Editing a minibinder against FliS

The target is FliS, a flagellar secretion chaperone from Pseudomonadota. Its site is a mostly helical surface where hydrophobic side chains lie among glutamates, beside a glycine-rich loop.

Target sequence: MFGLNAGVNAYAKVGVETGVVAASPARLIVMLYEGAIAACNLAIKHIRERDYAGKSADLTKAISIIENGLRASLDSKGGGEIAESLDALYVYMSKRLYLANSQSDIAAVEEVVRLLNELNEAWSALASQSAGAVPRQEPQQHSQRQLEKAYS

Starting binder, 66 residues: SEDEELKRFLYKFIRVLLRIMAKEGIISEEEKEDFMDEVYEVAEKNDAEEAYKEVDRLYSEFLASR

Folding the sequences together gives this model.
Amino acid sequence: MFGLNAGVNAYAKVGVETGVVAASPARLIVMLYEGAIAACNLAIKHIRERDYAGKSADLTKAISIIENGLRASLDSKGGGEIAESLDALYVYMSKRLYLANSQSDIAAVEEVVRLLNELNEAWSALASQSAGAVPRQEPQQHSQRQLEKAYS
Amino acid sequence: SEDEELKRFLYKFIRVLLRIMAKEGIISEEEKEDFMDEVYEVAEKNDAEEAYKEVDRLYSEFLASR
Repeated sequence: MFGLNAGVNAYAKVGVETGVVAASPARLIVMLYEGAIAACNLAIKHIRERDYAGKSADLTKAISIIENGLRASLDSKGGGEIAESLDALYVYMSKRLYLANSQSDIAAVEEVVRLLNELNEAWSALASQSAGAVPRQEPQQHSQRQLEKAYS
Repeated sequence: SEDEELKRFLYKFIRVLLRIMAKEGIISEEEKEDFMDEVYEVAEKNDAEEAYKEVDRLYSEFLASR
């Protein structure tokens, strides 16, 4: 696991059960990011259409992915200052989206989308390089459920 | 190699964090690039696991100087 440990130490270590690639740790993280981004983009669309119930559902999904997927999977205690900065940024994003929901603030949602895209750039590069060679991580219950919600 | 891939991930990840800080006005673009040069120098001397530890120490000191 030390192949991913230095770069992904901020997330749970990979457990290998079968040797069959279902999703690498980096790929799971990318899917969480993409799910949150998709939910944010749908929220922006719904605000523009004056579908405020849809917007609330979308932003609630995005916040849940950040909190219960990304933050819940982050080993901020073991990942040093780099991981702590990432956790603080997640907290900022969740708070930003929470307030944007109450105010239907498109600019705030767009700011979070930009932050998520920038962070996902690093993970996407790793996921594409390690596909098929990285031991499968046993998904945490919250992370797996968030992926299912994001892609349902 | 796996070690090289992990170091590339480390470089890209740190660069993203620094880019965000530069956009927020916390650091300058020059400060960002100077720190990245230091990251490259330290990481080249170490395997990926030790590189992460050394880069994290440098990052902690960098933040403390803010």

All structures and outcomes here are computed predictions, plausible but never checked by measurement. Each design edits the template, meaning the best binder so far.

1. Binder R19, in helix 1, forms a salt bridge with target E121. Tighter or looser binding after R19H?

Prediction: Looser. H19 hydrogen-bonds to target E118 instead. Histidine is shorter and mostly uncharged, so it probably cannot replace arginine's attraction to this acidic surface.

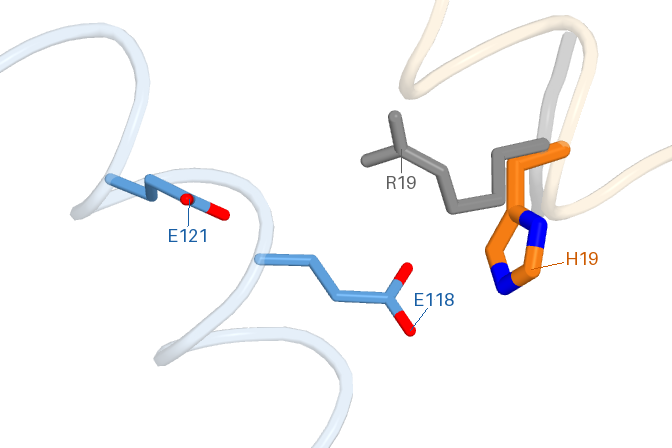
R19H beside target E118 and E121, with the old side chain gray, the new one orange and target residues blue. Only one of the repeated predictions is pictured each time, with dashes for its possible hydrogen bonds; the discussion ignores those that don't recur across predictions.

2. Binder R8, in helix 1, grazes target Q129, while L63, in helix 3, rests against target E81. Does R8Y+L63F make this a better binder?

Prediction: No, a much worse one. The binder can no longer be placed reliably, leaving no contacts to explain the loss or assign it to either edit.

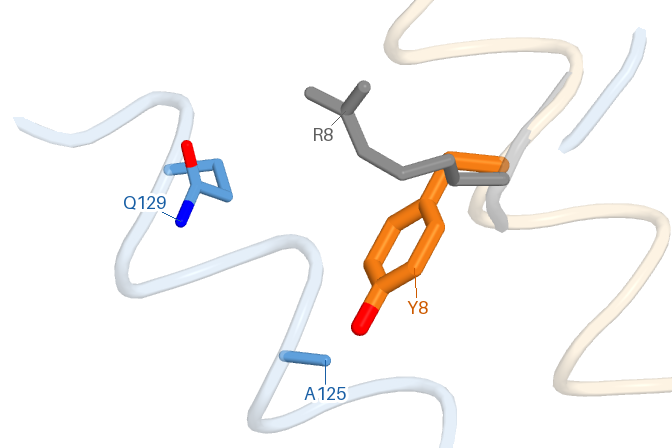
R8Y laid onto the earlier pose, near target A125 and Q129.

3. In binder helix 1, F9 lies against target A122, W123 and L126, and I20 against target L115, E118 and L119. Is F9N+I20H positive, negative or null for affinity?

Prediction: Null, most likely. The binder shifts, bringing N9 to target A125 and H20 to target L89 and Y92. Binder R19 and K23 lose their salt bridges, but new contacts from its F13 and L17 may compensate. The template stays unchanged.

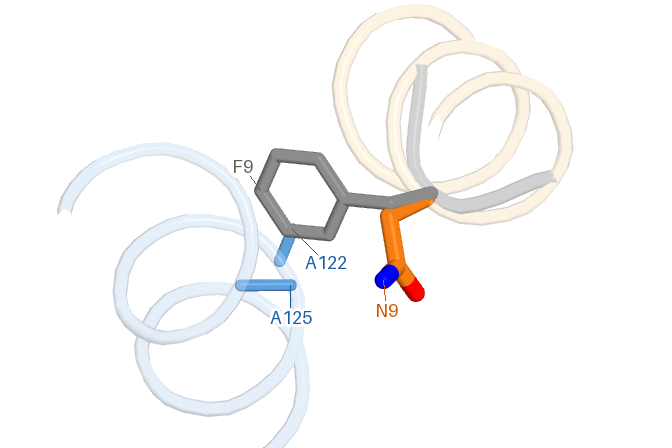
F9N in the new pose, with target A122 and A125.

4. In binder helix 3, A48 has no lasting target contact, while Y59 touches target E81, I82 and S85, hydrogen-bonding to the last. Would A48L+Y59M be a gain or a loss for binding?

Prediction: A large loss. No dependable binding arrangement emerges. Methionine lacks tyrosine's ring and hydroxyl, which may matter, though the bulkier leucine could also disturb the binder's fold.

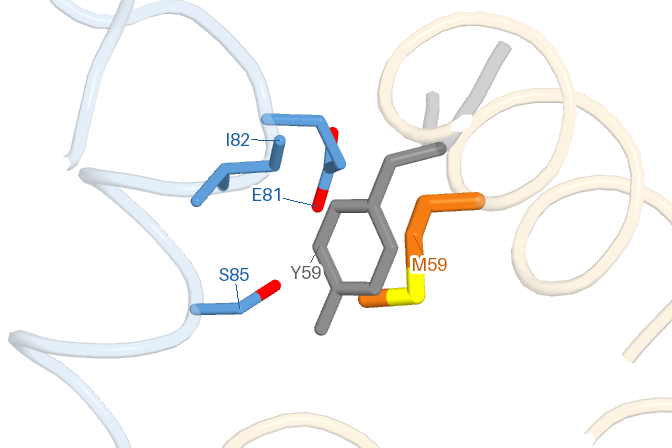
Y59M with target E81, I82 and S85.

5. Binder K12, in helix 1, lies along target E121, A122 and A125 and pairs its charge with E121. Tighter or looser binding after K12I?

Prediction: Much looser. The binder's position becomes uncertain. This template may depend on the lysine's salt bridge, which isoleucine cannot form.

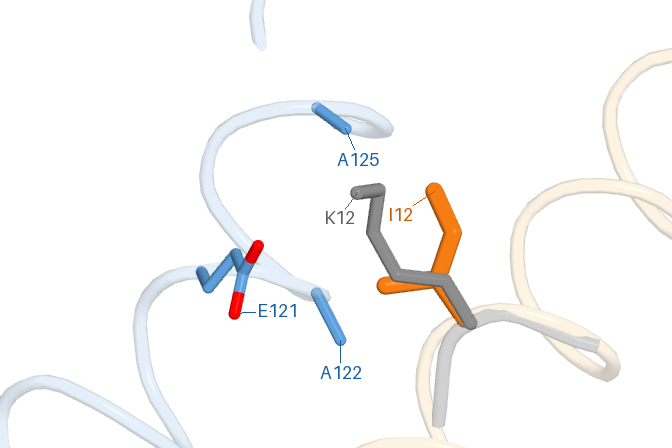
K12I laid onto the earlier pose, near target E121, A122 and A125.

6. Binder K23, in helix 1, forms a salt bridge with target E118. Does K23R make this a better binder?

Prediction: Yes, it does. R23 keeps the same partner, and arginine's longer reach and broad charged tip may meet the carboxylate more favorably. K23R joins the template.

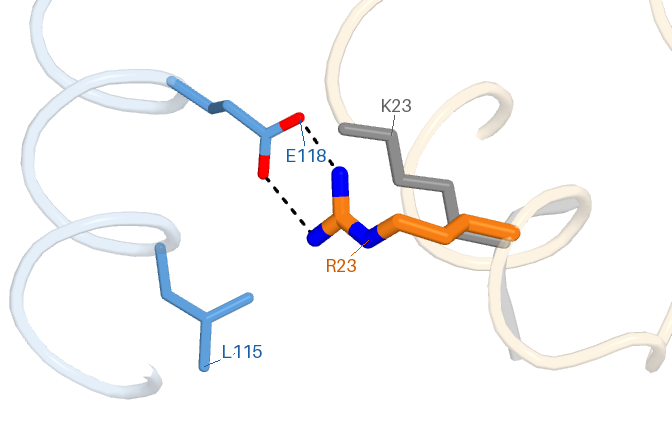
K23R with target L115 and E118.

7. Binder A43, in helix 2, makes no persistent contact with the target. Is A43V positive, negative or null for affinity?

Prediction: Positive, most likely. V43 also stays off the target, so contacts do not explain the gain. Valine might fill space within the binder better. A43V is carried forward.

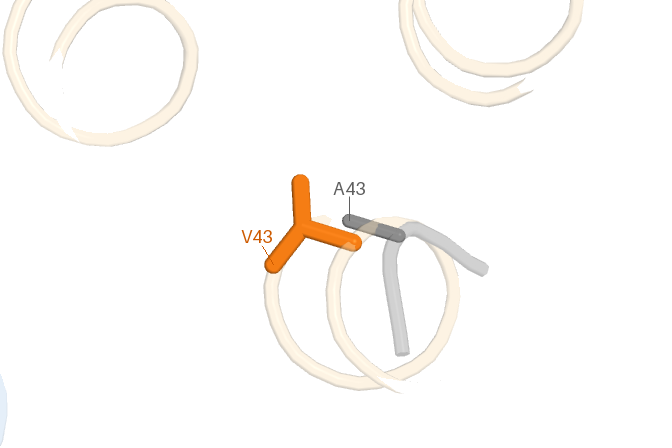
A43V in the new pose, with no target residue near enough to draw.

8. In binder helix 1, F13 contacts target I82, L86, L119 and A122, and E24 sits near the like-charged target E111. Would F13L+E24R be a gain or a loss for binding?

Prediction: A gain. L13 keeps only target L86, while R24 lies against target Y92 and forms a salt bridge with E111. Binder L6, F9 and L10 now meet target F2. Turning repulsion into attraction is a plausible cause, but neither edit is tested alone. Both enter the template.

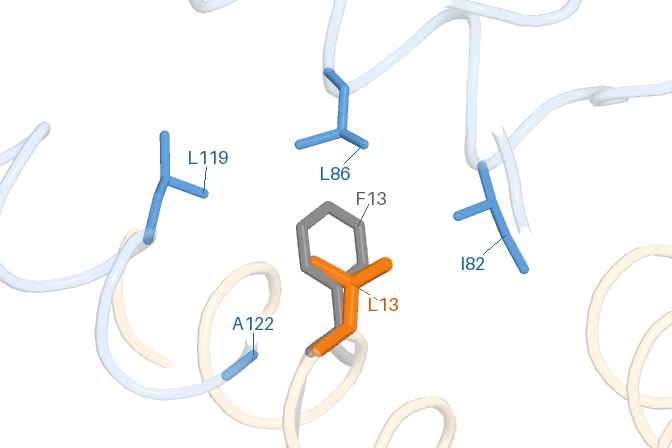
F13L with target I82, L86, L119 and A122.

9. Binder I20 now nestles against target L89 and L115. Tighter or looser binding after I20M?

Prediction: Much looser. M20 reaches the same leucines, so its partners alone do not explain the drop. In this arrangement, flexible methionine may fit less snugly than branched isoleucine.

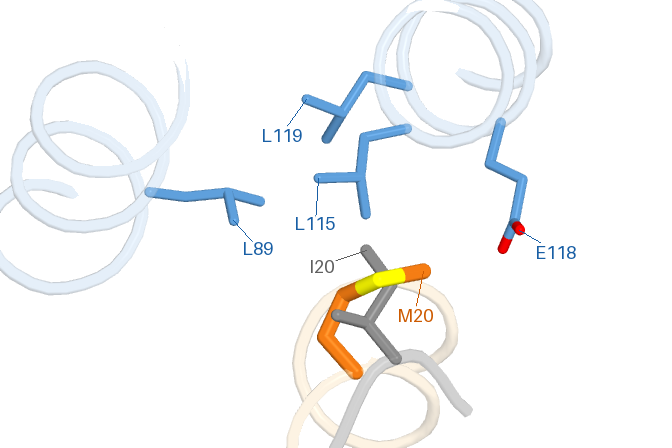
I20M with target L89, L115, E118 and L119.

10. Binder L10, in helix 1, touches target F2, and binder R24 engages target Y92 and E111. Does L10M+R24L make this a better binder?

Prediction: No, a far worse one. M10 still meets target F2, but L24 holds neither of arginine's partners, and binder I20 loses target L89. The missing salt bridge is a likely cause, though L10M may contribute.

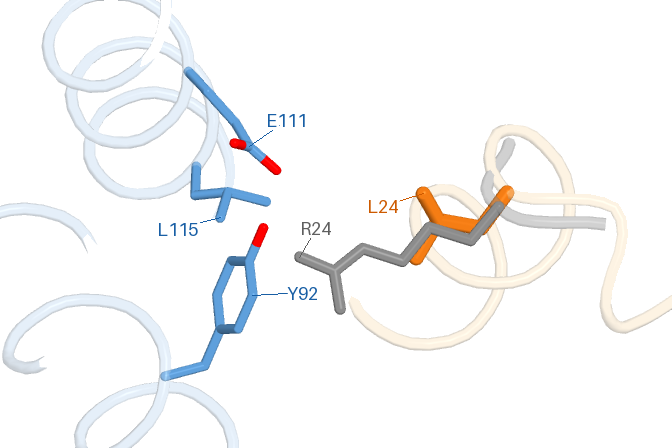
R24L with target Y92, E111 and L115.

11. Binder E5, early in helix 1, leans on target Q129. Is E5A positive, negative or null for affinity?

Prediction: Null, most likely. Alanine keeps that contact, suggesting the charge adds little. Binder F9 and L10 part from target F2 at no evident cost. The template retains E5.

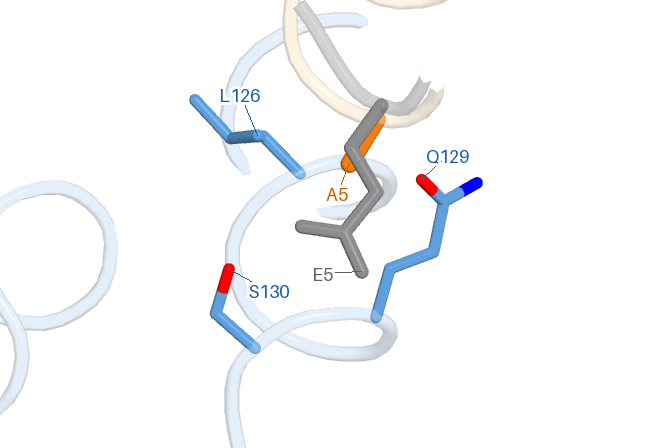
E5A with target L126, Q129 and S130.

12. In the current template, binder K12 touches target A122 and A125, with no salt bridge to E121. Would K12I be a gain or a loss here?

Prediction: Neither one. I12 contacts target E121, A122 and Y151, and binder Y11 and R15 also reach the target's tail. Unlike in design 5, there is no salt bridge to lose, which may explain the tolerance. The edit is not kept.

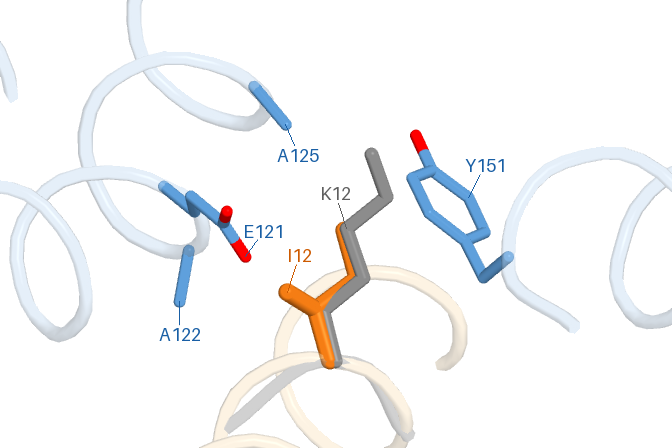
K12I in the new pose, with target E121, A122, A125 and Y151.

13. Binder L10 rests on target F2, and binder R23 pairs with target E118. Tighter or looser binding after L10G+R23K?

Prediction: Much looser. K23 preserves the salt bridge, but binder G10 and L6 lose target F2, and binder L13 loses target L86. Glycine removes hydrophobic surface and may loosen the helix, while R23K undoes an earlier gain, so both could contribute.

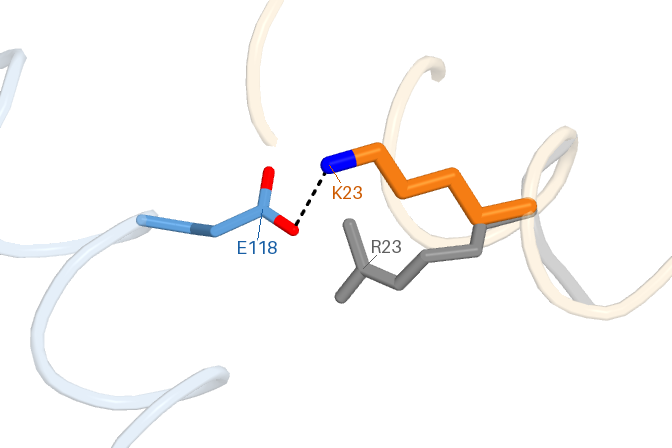
R23K in the new pose, with target E118.

14. Binder I20 sits against target L89 and L115. Does I20V make this a better binder?

Prediction: No, a much worse one. V20 only brushes target L115, the binder shifts, and its helix 1 loses target F2. Valine is one carbon smaller and probably too short to span both leucines.

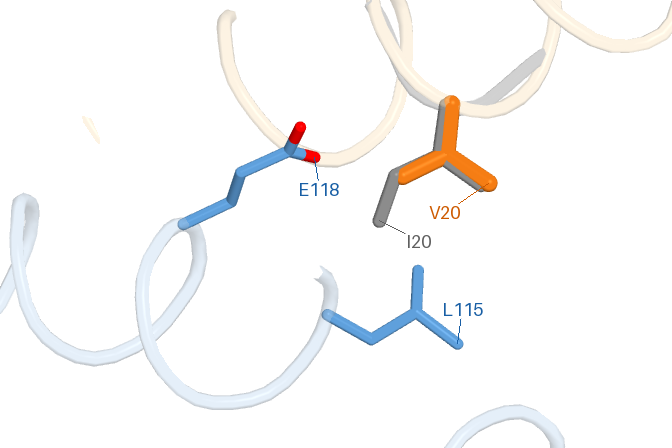
I20V in the new pose, with target L115 and E118.

15. Binder R19 pairs with target E121, and binder L63 contacts target E81. Is R19M+L63A positive, negative or null for affinity?

Prediction: Strongly negative, most likely. The binder moves, with M19 lying against target E118 and A63 finding no regular partner. Losing the salt bridge probably hurts, as in design 1, but its effect cannot be separated from that of trimming the leucine.

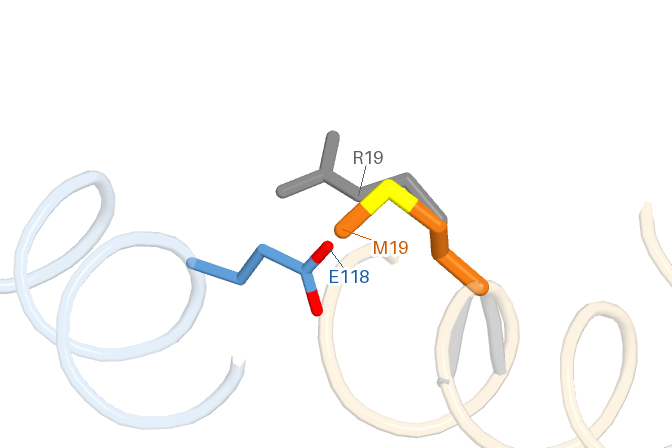
R19M in the new pose, with target E118.

16. Binder R8 makes only glancing contact with target Q129. Would R8E be a gain or a loss for binding?

Prediction: Neither one. E8 hydrogen-bonds to target Q129, while binder L10 loses target F2. Charge seems to matter little at this edge of the interface, and the template keeps R8.

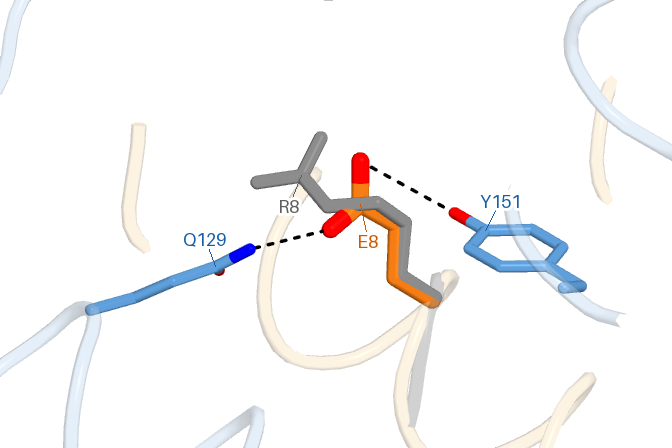
R8E in the new pose, with target Q129 and Y151.

The best binder overall is design 8, carrying F13L+K23R+R24 in helix 1, where R24 comes from E24R, and A43V in helix 2. It is predicted to bind far better than the start, with a confidently modelled interface.

Final sequence: SEDEELKRFLYKLIRVLLRIMARRGIISEEEKEDFMDEVYEVVEKNDAEEAYKEVDRLYSEFLASR

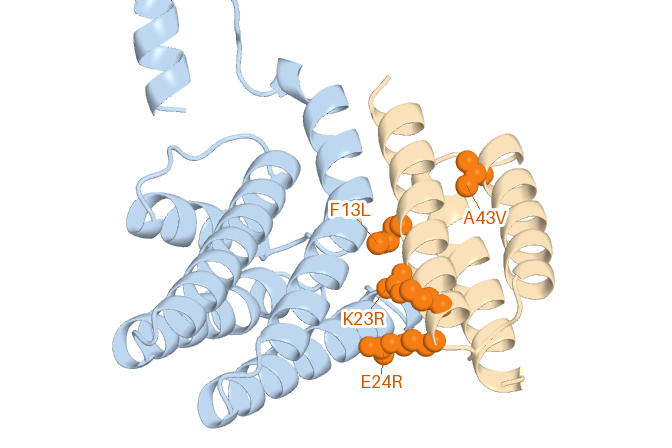
The final complex, with the target pale blue, the binder pale orange and side chains that differ from the start as orange spheres.

What does FliS want from a binder? The predictions favor a hydrophobic face on binder helix 1: F9 against target A122, W123 and L126, L13 against target L86, V16 against target L119, and I20 against target L89 and L115. Alongside it, they favor arginines at binder positions 19, 23 and 24, facing target E121, E118 and E111 respectively. On helix 3, binder Y52 and D56 hydrogen-bond to the target backbone at G79, E81 and I82, and binder Y59 to target S85. Away from the interface, valine is preferred to alanine at binder position 43.

Binder positions 5 and 8 accept alanine and glutamate respectively, whereas tolerance at 12 depends on the template. The predictions argue against methionine or valine at 20, where histidine breaks even only as tested with F9N, in a shifted pose. They also disfavor giving up the three arginines and, on the weaker evidence of paired edits, placing glycine at 10 or replacing Y59 or L63.